# Mutating a minibinder against an Acidobacteriota fibronectin type-III domain-containing protein

Target sequence: MATKVSLGFAKLSDMELDNFAQSVVDALTGNATYPQPPVTLANLQAAKDDFTTKLAAAQVGGPADTAAKNNSRQTLVGMLRQVAIYVQMNCNNDVALLLGSGFQAQNVNNAQVPLTRPEGLVIKNGTSGQLVARVNPVKNTSMYEGRAKDDTGDWQPSIFTGDSQHIIFNGLTPGKTYTVQVRALGGSTGQSDWSDPSSHMAM

Starting binder: SDKELAKRVSALYAELQEKGYSQEEIFRRVNELAKANGKQLQESEKDPEGLDDFTAAEKRLGKFLQIIFSFMRYLQ

Folding the sequences together gives this model.
Amino acid sequence: MATKVSLGFAKLSDMELDNFAQSVVDALTGNATYPQPPVTLANLQAAKDDFTTKLAAAQVGGPADTAAKNNSRQTLVGMLRQVAIYVQMNCNNDVALLLGSGFQAQNVNNAQVPLTRPEGLVIKNGTSGQLVARVNPVKNTSMYEGRAKDDTGDWQPSIFTGDSQHIIFNGLTPGKTYTVQVRALGGSTGQSDWSDPSSHMAM
Amino acid sequence: SDKELAKRVSALYAELQEKGYSQEEIFRRVNELAKANGKQLQESEKDPEGLDDFTAAEKRLGKFLQIIFSFMRYLQ
Repeated sequence: MATKVSLGFAKLSDMELDNFAQSVVDALTGNATYPQPPVTLANLQAAKDDFTTKLAAAQVGGPADTAAKNNSRQTLVGMLRQVAIYVQMNCNNDVALLLGSGFQAQNVNNAQVPLTRPEGLVIKNGTSGQLVARVNPVKNTSMYEGRAKDDTGDWQPSIFTGDSQHIIFNGLTPGKTYTVQVRALGGSTGQSDWSDPSSHMAM
Repeated sequence: SDKELAKRVSALYAELQEKGYSQEEIFRRVNELAKANGKQLQESEKDPEGLDDFTAAEKRLGKFLQIIFSFMRYLQ
């Protein structure tokens, strides 16, 4: 079972959430694993600071102050959820890297393993000039690279996708036979060998 | 080279993020740069693993993040 980022922060008390958000900002600052969060650390810090201010005002204020604090909380949690997506996609299925983001883990996965070459390559026709390849999923893969060469040996542009079942080669010449290979690509684990080749005529 | 492309993709991502582009728009611009260099990124029909507890909109964000950052790591 893959390591998952916990979303439990959405249920924290206001004070716990305030501290948690700061710990995430601090953990991501200068963190080489997570260089470009989809919410900038400056914006995350600003949302946390706004929440801190609104929380203090709500402790001594009335219903309007509580509503302002709740709105600020909702914004902060939304930003944290976006950052959590980013961490999930970039922790390379490594619990230590996940925890290094300041987030908590929900499940513990198997140990990190080398990427294996894809097996079960099947090619079929899509729309005119299109071949669709699929392979059996490779564990711990972050994406797949597909390549195709025509019957003269010229390689087409490589295809990069996260979807092992829909590796799509467009702009092929109907009537020509293409030889396709696929490999698995990981973050820190490098890349697999190319699959066994398989050939198919574009239509 | 792939290392030069990696620098260009990273710089483009940072610029567009600062200008407020959505991750889908950034994906499209990164893909244009990739195509100019003999590579093509493809949007996945399936959601990324590990996002079961996220909304549909958040899972769509995850699709673009997965391929953009996996591609950047690959190029390095």

Every structure and every effect on binding described here is a computational prediction rather than a measurement.

## Trial 1: Q to V at position 40, I to M at position 67

Problem: In the starting binder, our first reference, strand residue Q40 forms backbone hydrogen bonds with target S158 and F160 and touches I159. Helical I67 meets target M143, F160 and T161. True or false: the variant is predicted to outperform the reference.

Solution: True, and both mutations carry forward. V40 keeps the same contacts, while M67 retains only target T161. Valine's preference for strands may help, but neither mutation is tested alone.

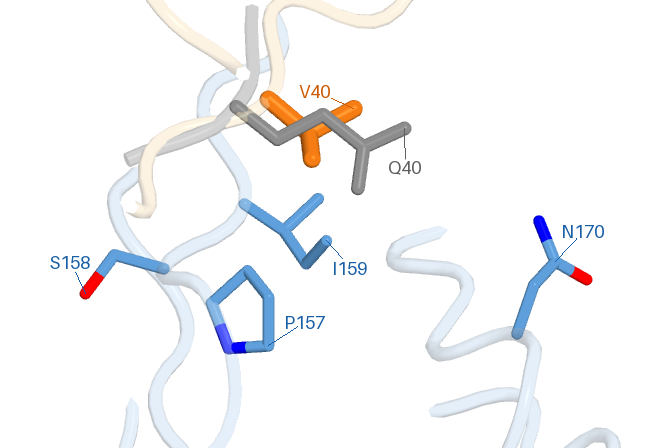
Q to V at position 40 near target S158 and I159, with the old side chain gray, the new one orange and target residues blue. These views use one predicted model apiece and draw its polar contacts as dashes; the description keeps to bonds found in a majority of the models.

## Trial 2: K to F at position 39

Problem: Binder strand residue K39 rests against target F160. Is phenylalanine tolerated without loss of predicted affinity?

Solution: No, predicted affinity falls, so K39 stays. F39 still meets target F160, but the binder shifts and its first helix loses contacts with target Q36 and P37. The rigid ring may fit only by displacing the binder.

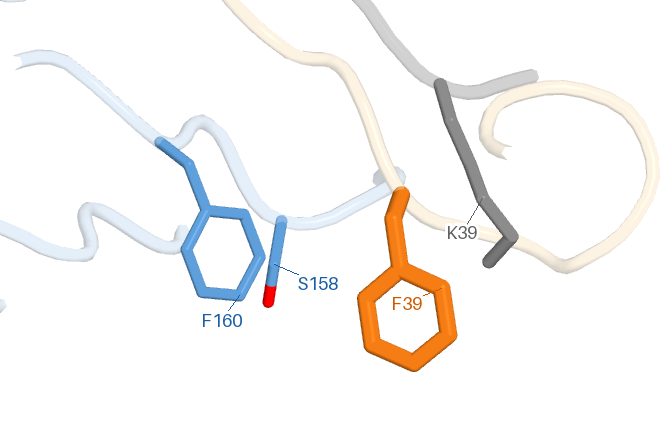
K to F at position 39, beside target S158 and F160.

## Trial 3: L to E at position 41, L to W at position 51

Problem: Binder strand residue L41 touches target F160, and loop residue L51 meets target I85, Q88 and M89. Do these mutations bring stronger predicted binding?

Solution: No, predicted binding weakens sharply, and the reference stands. No reliable binding arrangement emerges. Charge beside an aromatic ring or excess bulk in the loop could be responsible.

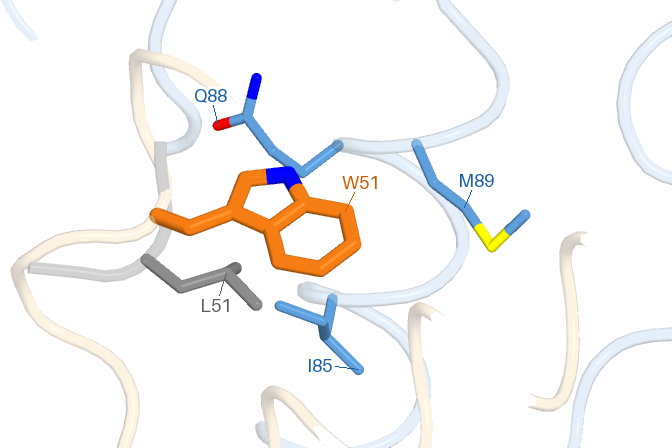
L to W at position 51, with target I85, Q88 and M89.

## Trial 4: F to Y at position 54

Problem: Binder loop residue F54 nestles against target L7, R81 and I85. Could tyrosine cost the binder some predicted grip?

Solution: No, the modelled grip tightens, and Y54 joins the reference. The ring keeps its partners, while binder G50 gains a backbone hydrogen bond to target Q88 and some other contacts lapse. The hydroxyl has no evident partner, so a subtle loop adjustment may explain the gain.

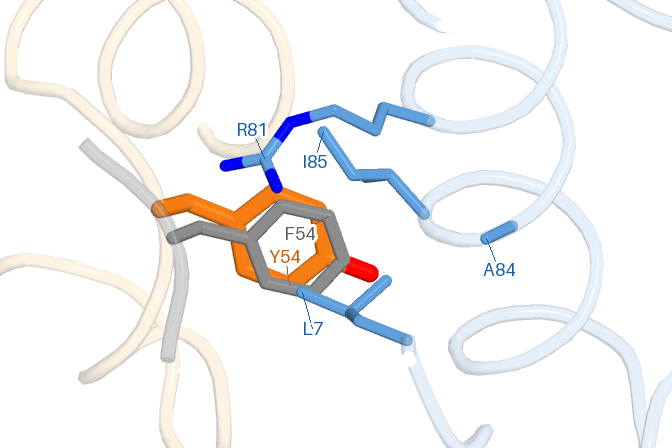
F to Y at position 54, among target L7, R81, A84 and I85.

## Trial 5: Q to M at position 23, Y to W at position 54

Problem: Q23, in the binder's second helix, grazes target P38, while Y54 contacts target L7, R81 and I85. Tell me if these mutations compromise predicted binding.

Solution: Yes, predicted binding suffers, and neither is kept. Both new residues retain the old partners, but binder P48, G50 and L51 lose contacts. The larger tryptophan may disturb that loop, although M23 could contribute.

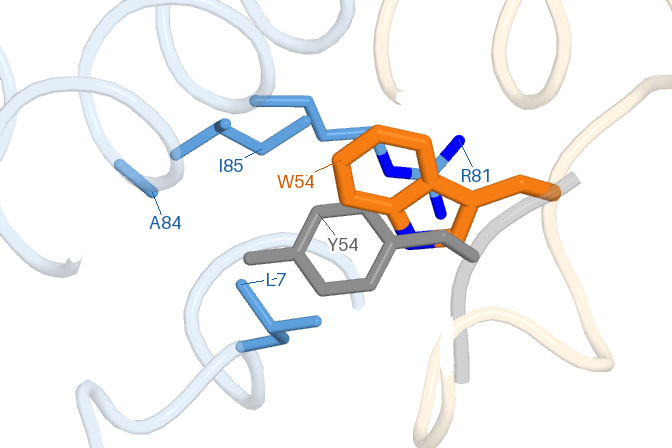
Y to W at position 54, against target L7, R81 and I85.

## Trial 6: E to D at position 58, S to G at position 70

Problem: In the binder's third helix, E58 lies against target R81 and forms a salt bridge with it. S70 hydrogen-bonds to target S142 and touches M143. True or false: the variant is expected to outperform the reference.

Solution: False, it is predicted to underperform badly and is dropped. D58 keeps the salt bridge and touches target I85, but G70 loses the hydrogen bond and most packing. Glycine may also destabilize the helix, though the two mutations' effects cannot be separated.

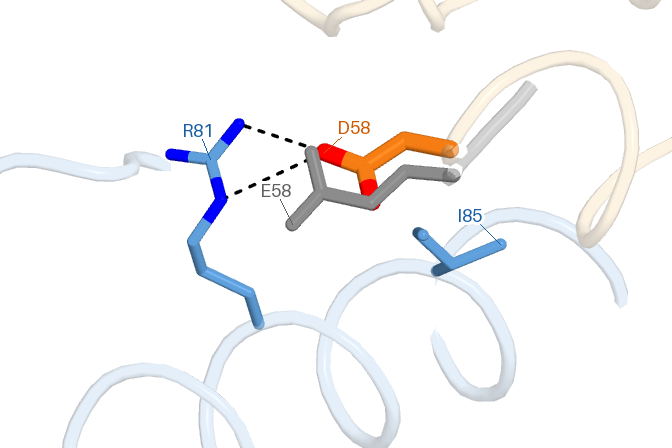
E to D at position 58, near target R81 and I85.

## Trial 7: Y to F at position 54, F to R at position 69

Problem: Binder Y54 meets target L7, R81 and I85, while helical F69 lies against target Q36 and Y86. Are these mutations tolerated without loss of predicted affinity?

Solution: No, computed affinity drops steeply, and the reference holds. F54 trades target R81 for A84, and R69 leaves both former partners for target P35. Undoing trial 4 probably costs something, but so large a drop suggests that replacing the ring at 69 with a charge also hurts.

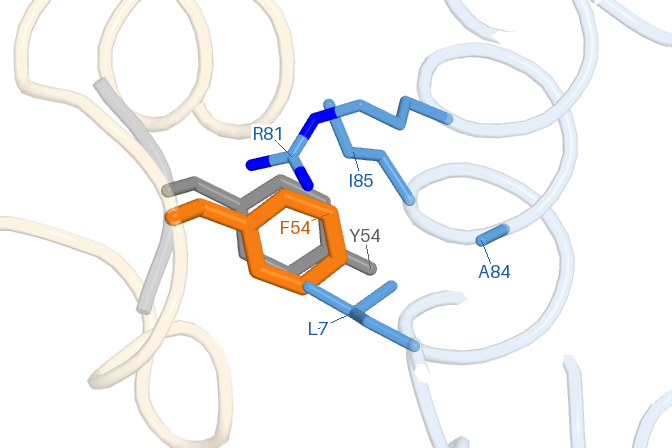
Y to F at position 54, with target L7, R81, A84 and I85.

## Trial 8: Q to N at position 17, Y to F at position 74

Problem: Q17, in the binder's first helix, hydrogen-bonds to the backbone of target P37 and P38 and touches T40. Y74, in its third, hydrogen-bonds to target E145 and contacts F160 and L185. Do these mutations bring stronger predicted binding?

Solution: Yes, stronger binding is predicted, and both enter the reference. N17 keeps the hydrogen bonds and leans on target P38 instead of T40. F74 gives up target E145 but retains F160 and L185. A shorter amide or a less polar ring may fit better; either could account for the gain.

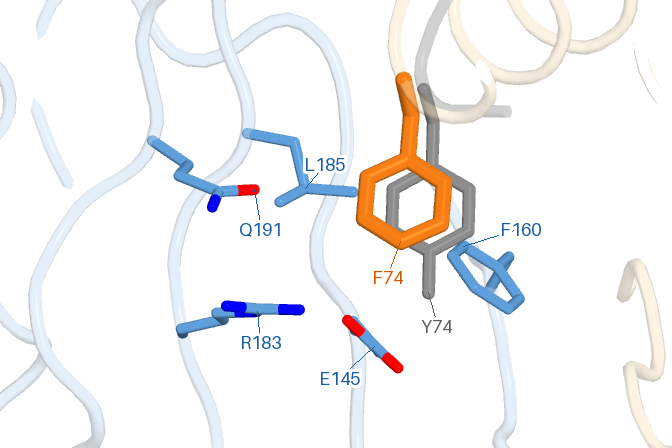
Y to F at position 74, near target E145, F160 and L185.

## Trial 9: L to Y at position 41

Problem: L41, on the binder's strand, sits against target F160. Could tyrosine cost some predicted grip?

Solution: Yes, the modelled grip loosens greatly, so L41 remains. Y41 reaches target M143 as well as F160, but binder S10, N17 and Q23 lose contacts with target Q36 and P38. Extra bulk here may pry another part of the interface away.

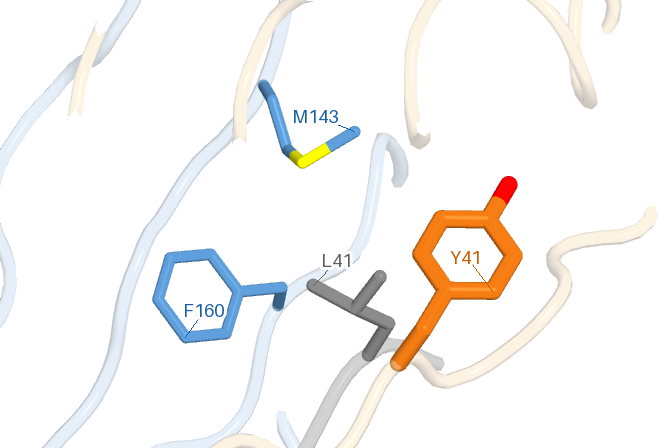
L to Y at position 41, beside target M143 and F160.

## Trial 10: G to E at position 38, P to A at position 48

Problem: In the binder's loops, G38 forms a backbone hydrogen bond with target S158, and P48 touches target M89. Tell me if these mutations compromise predicted binding.

Solution: Yes, predicted binding is severely compromised, and both are discarded. The variant cannot be placed with confidence. Glycine permits unusual backbone angles and proline restricts motion, so either replacement might reshape a loop.

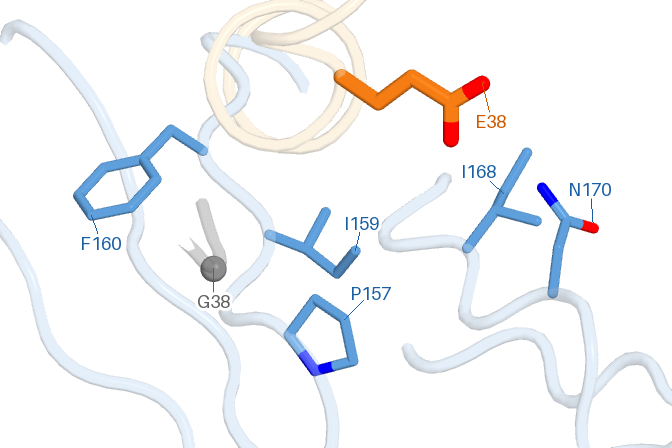
G to E at position 38, overlaid on the reference pose near target P157, I159 and F160.

## Trial 11: G to S at position 38

Problem: Binder G38 pairs with the backbone of target S158 just before the binder's strand. True or false: the serine variant is predicted to outperform the reference.

Solution: False, it falls far short in the prediction, and G38 stays. There is no dependable pose to inspect. Since even a small side chain suffices to cause this, the position probably needs glycine's backbone freedom or tiny size.

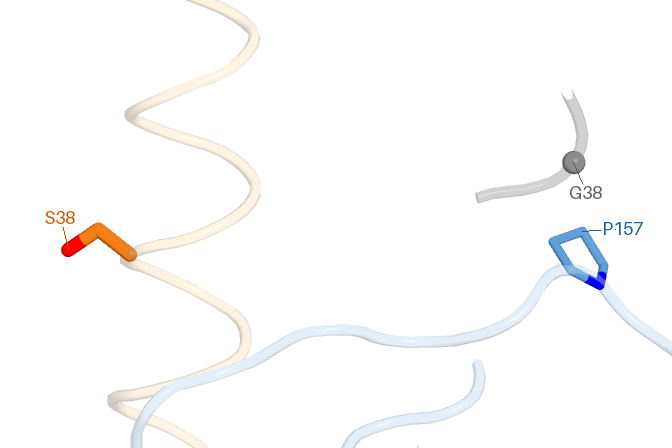
G to S at position 38, overlaid on the reference pose beside target P157.

## Trial 12: S to Q at position 10

Problem: S10, in the binder's first helix, hydrogen-bonds to target Q36 through both backbone and side chain. Is glutamine tolerated without loss of predicted affinity?

Solution: Yes, predicted affinity is about unchanged, and without a gain the reference keeps S10. Q10 makes no persistent target contact, suggesting that those hydrogen bonds contribute little.

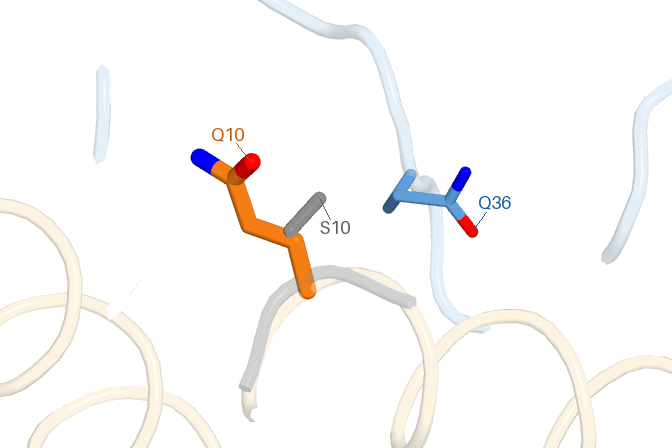
S to Q at position 10, near target Q36.

## Trial 13: Y to S at position 54, R to Y at position 73

Problem: Binder Y54 covers target L7, R81 and I85. Helical R73 hydrogen-bonds to target N90 and the M89 backbone, and touches G187 and S188. Do these mutations bring stronger predicted binding?

Solution: No, modelled binding weakens, and neither is adopted. S54 only brushes target R81, while Y73 keeps target G187 and S188 without the hydrogen bonds. Lost aromatic packing and lost polar contacts are both plausible causes.

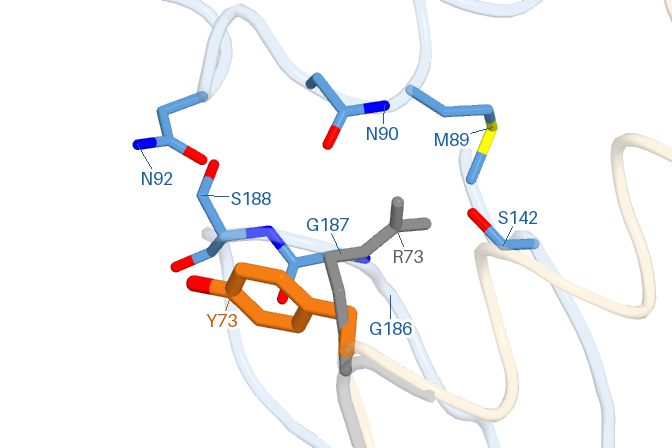
R to Y at position 73, among target M89, N90, G187 and S188.

## Trial 14: Y to L at position 13, G to A at position 38

Problem: Y13, in the binder's first helix, rests on target Q36, and G38 bonds to the backbone of target S158. Could these mutations cost some predicted grip?

Solution: Yes, the expected grip loosens drastically, leaving the reference unchanged. No trustworthy complex emerges. This echoes the other replacements of G38, making alanine the likelier cause, while the effect of L13 remains unknown.

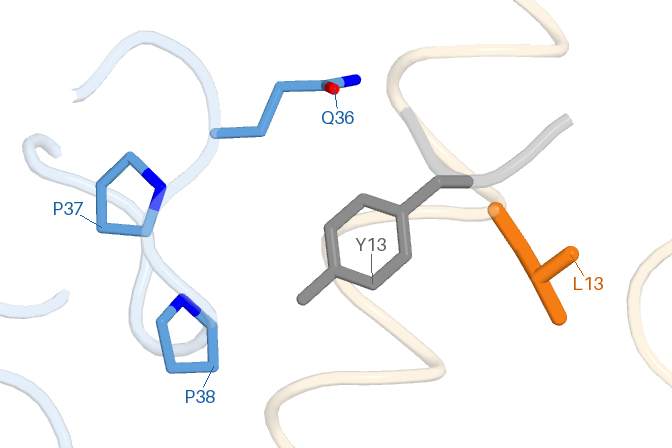
Y to L at position 13, overlaid on the reference pose near target Q36, P37 and P38.

## Trial 15: Q to G at position 42, D to Q at position 53

Problem: Binder strand residue Q42 touches target I159 and I168 and hydrogen-bonds to the backbones of F160 and I168. The backbone of binder loop residue D53 bonds to target R81. Tell me if these mutations compromise predicted binding.

Solution: Yes, predicted binding suffers heavily, and both are rejected. Q53 preserves its backbone bond, but G42 retains only the bond to target F160. Losing the side chain at 42 may loosen the strand, though removing the charge at 53 could also matter.

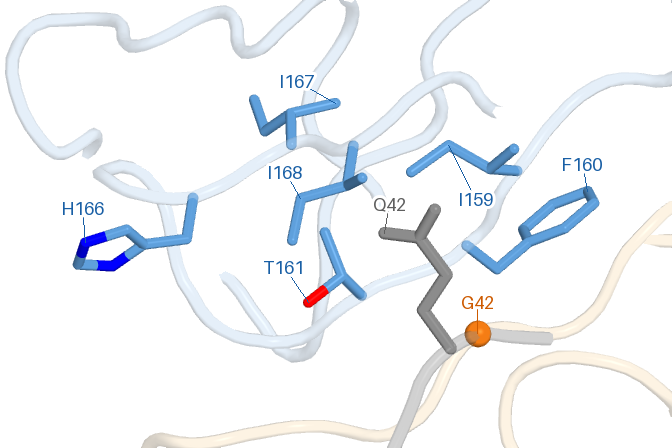
Q to G at position 42, beside target I159, F160 and I168.

## The final design

The best design comes from trial 8 and carries N17, V40, Y54, M67 and F74. It is predicted to bind far better than the start, with a confidently modelled interface.

Final binder: SDKELAKRVSALYAELNEKGYSQEEIFRRVNELAKANGKVLQESEKDPEGLDDYTAAEKRLGKFLQMIFSFMRFLQ

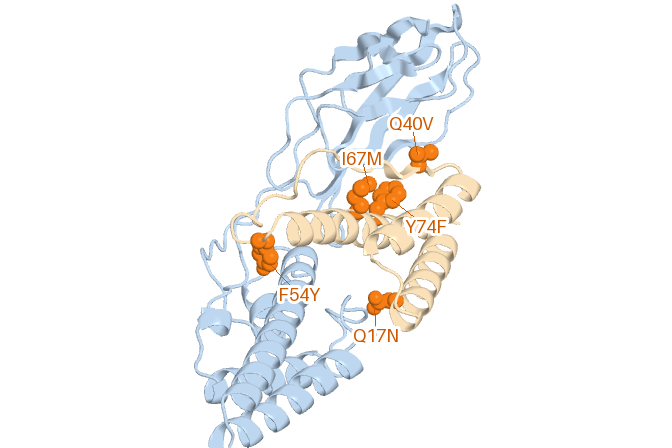
The final complex, with the target pale blue, the binder pale orange and side chains that differ from the start as orange spheres.

## What this target wants

The predictions favor a binder strand paired with target S158 to F160. The preferred version has glycine at 38, lysine at 39, valine at 40, leucine at 41 and a glutamine at 42 that reaches target I168.

Against the target helix bearing R81, I85 and M89, they favor an aromatic ring at binder position 54, with tyrosine the best tried, alongside hydrophobic L51 and acidic E58. The binder's third helix also supplies nonpolar M67, F69 and F74 and hydrogen-bonding S70 and R73, while N17 offers an amide to the backbone of target P37 and P38. Apart from positions 38, 39, 41 and 54, these preferences rest on paired mutations and are less certain.

The predictions argue against replacing binder G38 or putting aromatic rings at 39 or 41. More tentatively, they disfavor glycine at 42 or 70, charge at 41 or 69, and tryptophan at 51 or 54.